The target is the ribonuclease VapC from an unclassified Candidatus Kentron: MMLLDTHIWIRWLSGKSLPRTILSLVETTDPLAISAISCWELVLLSKRNRIKLPLPADEWIERGTMAVGIQCLPLDERILVLAASLSEHHRDPADRMIIATAIAYDAELISFDAIFSDYATSSGLKLIA

The starting binder is a 124-residue nanobody: QVQLVESVGGLVQPGDSLRLSCAASGPTFRILLSAWFRQVPGKEREFVSHIRVAGPPKYADSVEGRFTISRDSAKRTVYLQMNTLAPEDTAAYYCAASSRYSDDENSPDTYGSWGQGTLVTVSS

The predicted pose of the binder on its target:
Amino acid sequence: MMLLDTHIWIRWLSGKSLPRTILSLVETTDPLAISAISCWELVLLSKRNRIKLPLPADEWIERGTMAVGIQCLPLDERILVLAASLSEHHRDPADRMIIATAIAYDAELISFDAIFSDYATSSGLKLIA
Amino acid sequence: QVQLVESVGGLVQPGDSLRLSCAASGPTFRILLSAWFRQVPGKEREFVSHIRVAGPPKYADSVEGRFTISRDSAKRTVYLQMNTLAPEDTAAYYCAASSRYSDDENSPDTYGSWGQGTLVTVSS
């Protein structure tokens, strides 16, 4: 299983540029997933005018998950506890929930953010950058 | 290597309606952009309509208001509803798909997968 971070998922569905290797993985990998926290991040980015969506956010999310065969993985108490217990390399709660989701599902996380590599050493995060 | 199969077209009278479908089959390959093009013999393929998976449809000026593109993601199928058909709409109709967006989605060169085409004839 591969897990997209929020920014990879948004860039891909919006048609923004991605490295060729990452784009190839997103096009063909099954199973492919996002964390449910990425839906919260999308709505927040839109409300703050950091992104402009061509559709209402809830419809855009459905088209970026169900319509394209991308699973939306729920947050449960195990993931939330793990996210809170992570080493303090990175403090953003949403990113910590994405990391914890990847660890709990034994998924490879696809992300541009090199700070996540600190979790490969400390917590066994599998990272594709 | 997604495979695209268009429905059978037909011979119709001016003012009639016709609905084309384009079903995708094959291994996992995420389609972000679907389109319809048409071709009259001796001319280049002409943009008719396209739809992004997460965006609104777009239409050529000559068909806007008469044609409607839609998508059924569960069936991996794209439709073209053609209303108020005129003899000028006579062409071979092709569906196309891309896993990527582009700056020139009206160009056939943007699309990596194509159906075999289906003939629509509107009597003159």
């Amino acid at each position: 299983m591969m897990l997209l971070d929020t920014h990879i998922w948004i860039r891909w569905l919006s048609g923004k540029s991605l490295p060729r290797t990452i784009l190839s993985l997103v096009e063909t990998t099954d199973p492919l997933a996002i964390s449910a926290i990425s839906c919260w991040e999308l709505v927040l980015l839109s409300k703050r005018n950091r992104i402009k969506l061509p559709l209402p956010a809830d419809e855009w999310i459905e088209r970026g998950t169900m319509a394209v065969g991308i699973q939306c993985l729920p947050l449960d108490e195990r993931i939330l506890v793990l996210a809170a217990s992570l080493s303090e390399h990175h403090r953003d709660p949403a990113d910590r929930m994405i990391i914890a989701t990847a660890i709990a599902y034994d998924a490879e996380l696809i992300s541009f953010d090199a700070i996540f590599s600190d979790y490969a050493t400390s917590s066994g995060l599998k990272l594709i950058a | 290597q997604v495979q695209l199969v268009e429905s059978v077209g037909g011979l119709v009278q001016p003012g009639d309606s016709l609905r084309l479908s384009c079903a995708a089959s094959g291994p996992t390959f995420r389609i972000l952009l679907s389109a319809w093009f048409r071709q009259v013999p001796g001319k280049e393929r002409e943009f008719v309509s396209h739809i992004r998976v997460a965006g609104p449809p777009k239409y050529a000026d000559s068909v806007e208001g008469r044609f409607t593109i839609s998508r059924d993601s569960a069936k991996r199928t794209v439709y073209l509803q053609m209303n108020t058909l005129a003899p000028e709409d006579t062409a071979a109709y092709y569906c196309a798909a891309s896993s990527r967006y582009s700056d020139d989605e009206n160009s056939p060169d943007t699309y990596g997968s194509w159906g075999q085409g289906t003939l629509v004839t509107v009597s003159s």

The site is mostly helical. The target offers hydrophobic side chains (W12, L13, L23, W60, V68), the acidic E27 and D30, the basic R63, and loop residues including G15, P54 and L55. The nanobody meets it with all three CDR loops and a little framework. Numbering runs sequentially along each chain, not by an antibody scheme.

All structures and effects on binding here are computed, not measured. Each round edits the current lead, which is initially the starting design.

## Round 1

F29W and L32R change CDR1, where F29 rests against target T28 and L32 against target W12. Judged against the current lead, the variant's predicted hold is far looser. W29 meets target D30, and R32 hydrogen-bonds to the backbone of target W12, but binder R30 loses its bonds to the backbone of target V26 and E27. Disturbing R30 may outweigh the gains.

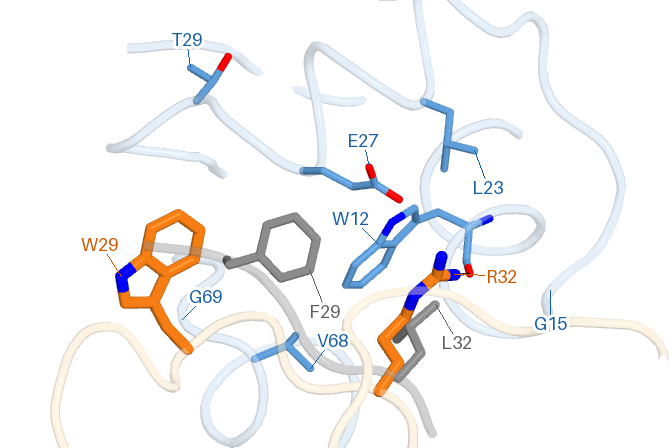
L32R and F29W near target W12, L23, E27 and V68, with old side chains gray, new ones orange and target residues blue. Each close-up shows one of several predicted models, with close polar atoms joined by dashes; a bond that most other predictions lack is treated as absent in the text.

## Round 2

The edits are R30S, L32I and R52N. Binder R30 lies against target W12, E27, L32, V68 and I70 and bonds to the backbone of V26, T29, V68 and G69. Binder L32 touches target W12, and R52 grazes target R63. Predicted binding strength is far lower than for the current lead. The variant cannot be placed reliably, plausibly because serine is too short to reproduce arginine's hydrogen bonds.

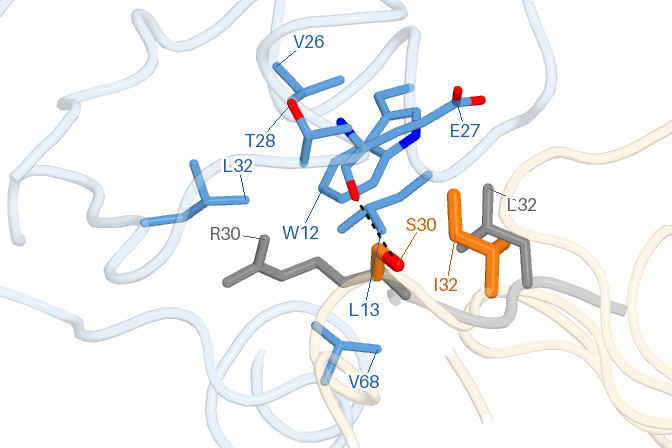
R30S and L32I near target W12, V26, E27 and V68.

## Round 3

T28R, L32F and Y101L come together. Binder T28 and L32 touch target D30 and W12 respectively, while Y101 in CDR3 bonds to the backbone of target L13 and covers S14 and G15. The variant is expected to bind much worse. No dependable binding mode emerges. Leucine lacks tyrosine's hydroxyl, but any of the edits could be responsible.

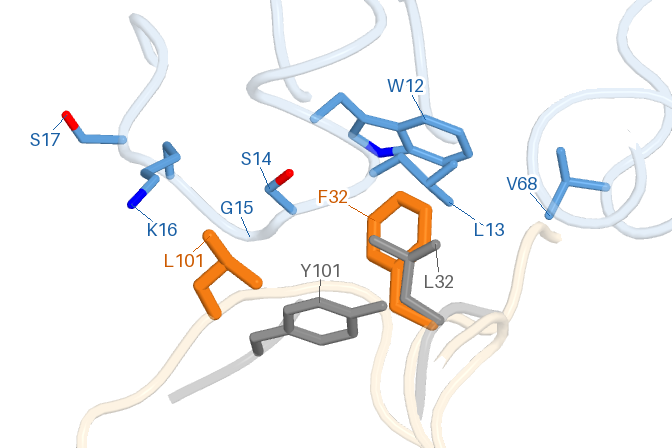
Y101L and L32F, laid onto the earlier design's pose, near target W12, L13, S14 and G15.

## Round 4

V53W replaces a CDR2 valine that touches target V68 and bonds through its backbone to target R63. The edit is predicted to impair binding. W53 keeps that bond and reaches target L13, W60 and G64, yet binder R30 loses contact with target E27 and I70. The large ring seems to fit at CDR1's expense.

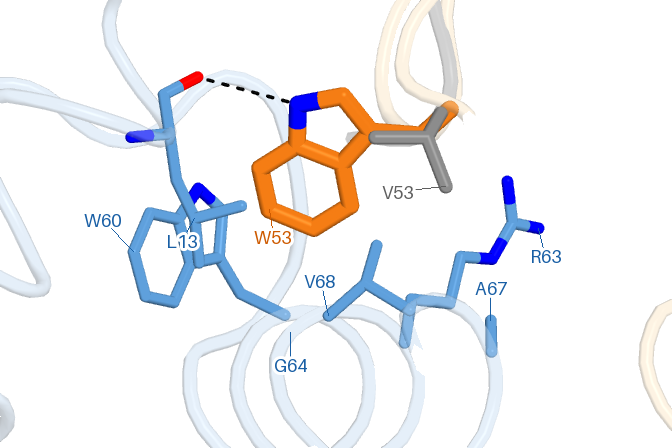
V53W among target L13, W60, R63, G64 and V68.

## Round 5

F29A removes a ring lying against target T28, and G55Q adds a side chain where CDR2 skims target P54, L55 and R63. Computed affinity worsens. Neither new residue makes more than glancing contact, and binder R30 loses its backbone bond with target E27. A less well seated CDR1 may be the cause.

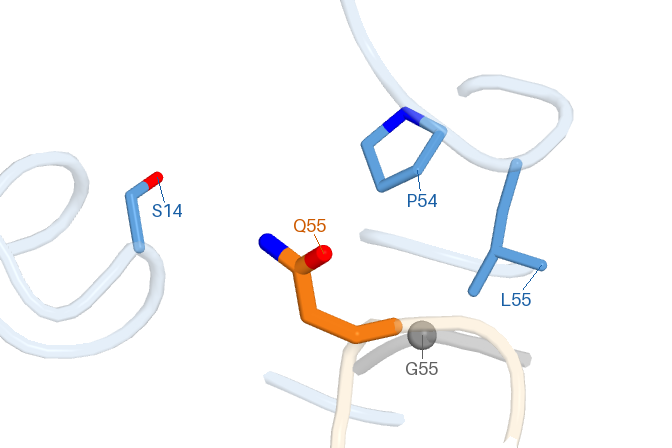
G55Q beside target S14, P54 and L55.

## Round 6

T28I, R30I and L32Y alter the CDR1 residues that engage target D30, the backbone around V26 and V68, and W12, respectively. The modelled effect is to reduce binding greatly. The complex has no trustworthy arrangement. A likely contributor is that isoleucine's side chain cannot donate hydrogen bonds as arginine's does.

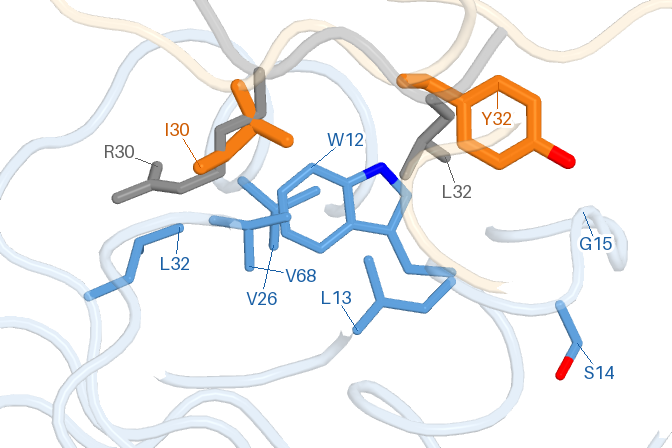
R30I and L32Y near target W12, L13, V26 and V68.

## Round 7

The edits are F29V, G55K and R100A. F29 touches target T28, G55 skims the target's P54 loop, and R100 in CDR3 lies on target L23 and forms a salt bridge with E27. Against the current lead, the predicted hold is much looser. K55 bonds to the backbone of target S14, but V29 and A100 hardly reach the target. Losing the salt bridge is a plausible cost.

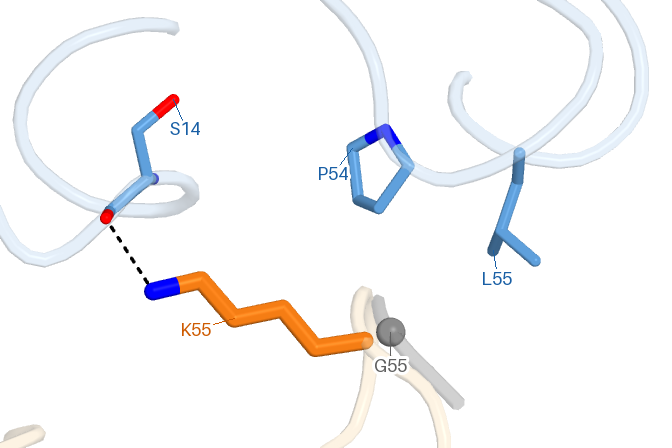
G55K beside target S14, P54 and L55.

## Round 8

R30W, L32I and R100F replace the arginine bonded to the target backbone, the leucine on target W12 and the arginine paired with target E27. Computed binding strength falls far below the current lead's. The binder's placement is uncertain. Aromatic rings supply bulk without positive charge, which probably suits this acidic, carbonyl-rich patch poorly.

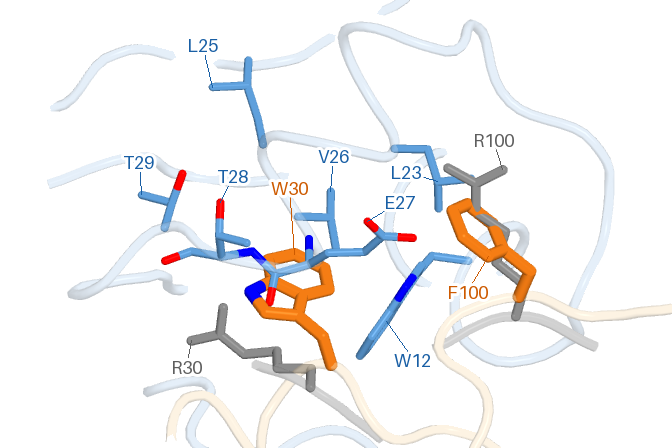
R30W and R100F, laid onto the earlier design's pose, near target W12, L23, V26 and E27.

## Round 9

A54L, S99H and Y101M span CDR2 and CDR3. A54 touches target L13 and W60, S99 hydrogen-bonds to target E27, and Y101 bonds to the backbone of target L13. The variant is predicted to bind worse. L54 adds contact with target R63, but H99 and M101 lose their predecessors' hydrogen bonds, which may cost more than the packing gains.

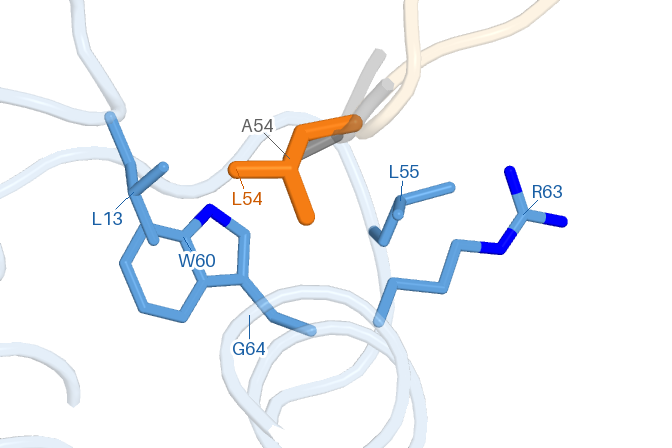
A54L among target L13, W60 and R63.

## Round 10

T28A changes the threonine on target D30, and A54P the alanine on target L13 and W60. The pair is expected to impair binding. A28 has no stable partner, while P54 also reaches target R63. Binder R30 gains a salt bridge with target D30 but loses backbone bonds to V26 and E27, possibly a poor exchange.

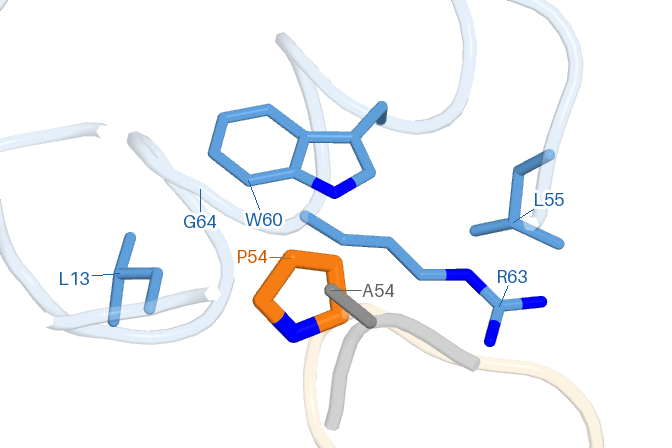
A54P among target L13, W60 and R63.

## Round 11

R30L and Y101M replace side chains that both hydrogen-bond to the target backbone, around V26 and V68 and at L13 respectively. Predicted affinity worsens sharply, so the starting design remains the current lead. No convincing complex is found, perhaps because neither hydrophobic replacement can make those bonds.

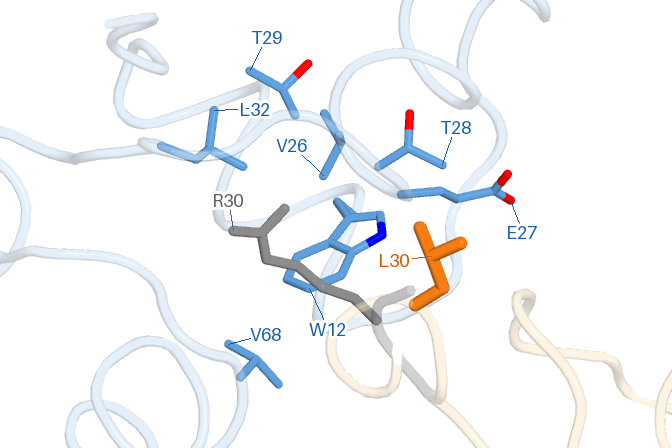
R30L, laid onto the earlier design's pose, near target W12, V26, E27 and V68.

## Round 12

A54V and S99T slightly enlarge the alanine on target L13 and W60 and the serine bonded to target E27. The modelled effect is to improve binding, and both edits enter the current lead. V54 adds contact with target R63, as do binder V53 and the G55 backbone, while T99 only brushes target E27. Binder R30 gains a salt bridge with target D30, this time keeping its backbone bonds. Valine may settle CDR2 without unseating CDR1, though the edits' effects cannot be separated.

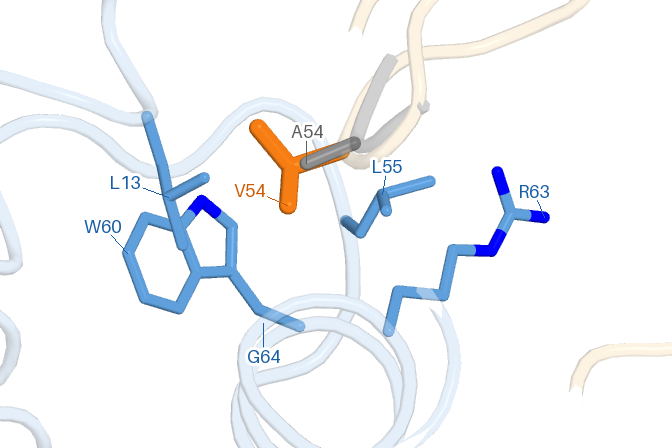
A54V among target L13, W60 and R63.

## Round 13

R52L changes a CDR2 residue grazing target R63, and Y101F removes the hydroxyl bonded to the backbone of target L13. Judged against the current lead, the predicted hold is looser. L52 remains peripheral. F101 still touches target L13 and G15 but lacks the hydrogen bond and the S14 contact, making it the likelier cause.

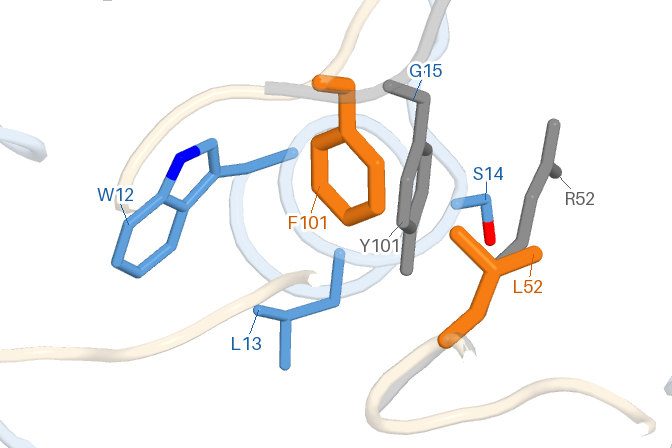
Y101F and R52L, with target W12, L13, S14 and G15.

## Round 14

The edits are L32W, I51E and V53H. Binder L32 touches target W12, I51 grazes target R63, and V53 engages target R63 and V68. Modelled binding strength is far lower than for the current lead. The nanobody shifts: W32 spreads across the target's hydrophobic patch, H53 meets target A67, and E51 has no lasting contact. Binder V54 leaves target L13 and W60, suggesting that the tryptophan displaces CDR2.

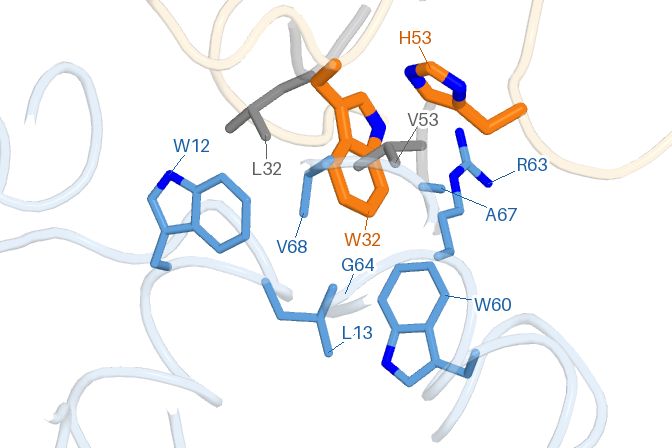
L32W and V53H among target W12, L13, W60, R63 and A67.

## Round 15

T28F replaces the CDR1 threonine resting on target D30. The variant is expected to bind about equally well, and the current lead stays unchanged. F28 touches the same residue, so the ring apparently fits but adds little.

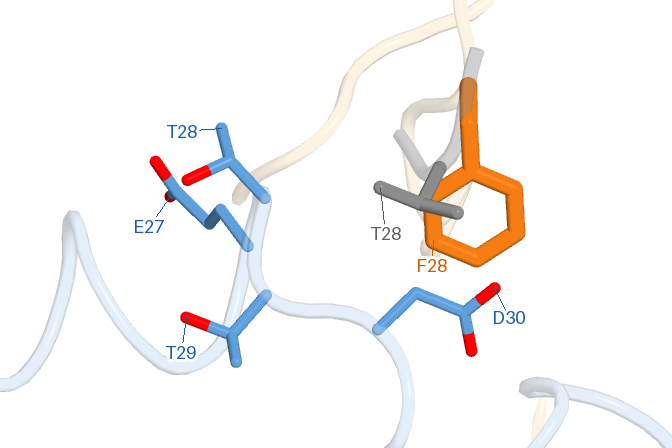
T28F beside target E27, T28, T29 and D30.

## Round 16

G55F replaces a glycine whose backbone bonds to target R63. The edit is predicted to improve binding and joins the current lead. F55 keeps the bond and lies against target S14 and P54, while binder P56 gains contact with target L55. The ring probably helps by covering unused surface without displacing its neighbours.

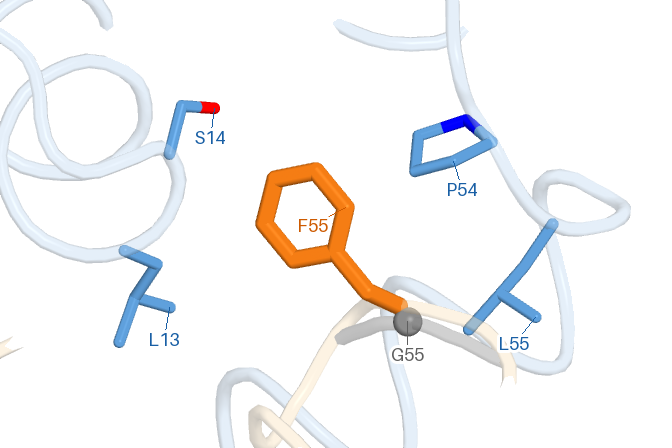
G55F beside target L13, S14, P54 and L55.

## Round 17

T28F, F29R and T99Y come together. Binder T28 touches target D30, while F29 and T99 now only brush target E27. Computed affinity improves, and all three edits are kept. R29 forms a salt bridge with target E27, F28 touches target T28 and D30, and Y99 stays marginal. Framework R71 and S73 gain bonds to the backbone of target A67. Since T28F alone makes little difference, the salt bridge is an attractive explanation, though it is not tested separately.

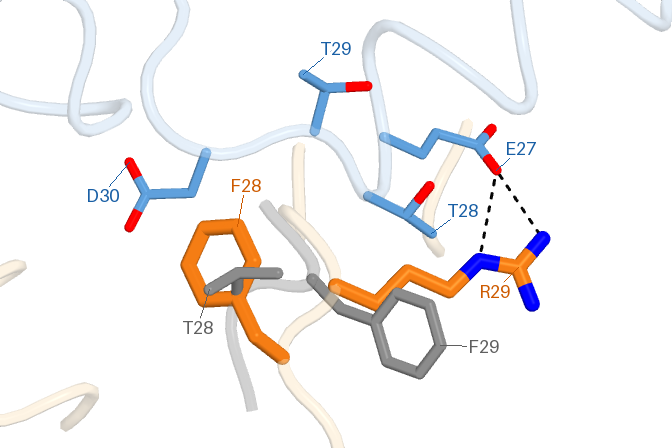
T28F and F29R beside target E27, T28, T29 and D30.

## What the predictions favor

The best design carries T28F, F29R, A54V, G55F and S99Y, and is predicted to bind far better than the start, with a confidently modelled interface: QVQLVESVGGLVQPGDSLRLSCAASGPFRRILLSAWFRQVPGKEREFVSHIRVVFPPKYADSVEGRFTISRDSAKRTVYLQMNTLAPEDTAAYYCAASYRYSDDENSPDTYGSWGQGTLVTVSS

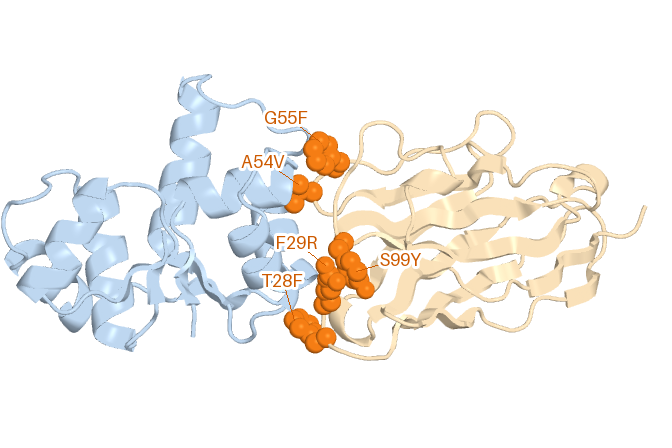
The final complex, with the target pale blue, the binder pale orange and side chains that differ from the start as orange spheres.

The predictions favor arginine at binder position 30, lying against target W12 and V68 and donating hydrogen bonds to the target backbone, with leucine nearby at 32. Every variant replacing either fares far worse, although always alongside other edits. Arginines at binder 29 and 100 complement target E27, and tyrosine at 101 supplies a hydroxyl for the backbone of target L13.

In CDR2, the predictions favor compact valines at 53 and 54 against target V68, L13 and W60, and an aromatic ring at 55 over target S14 and P54. Binder positions 28 and 99 accept rings without a clear benefit of their own. The changes to avoid are bulk at binder 32 or 53, loss of the polar groups at 30, 100 or 101, and new contacts that come at the price of R30's bonds to the target backbone.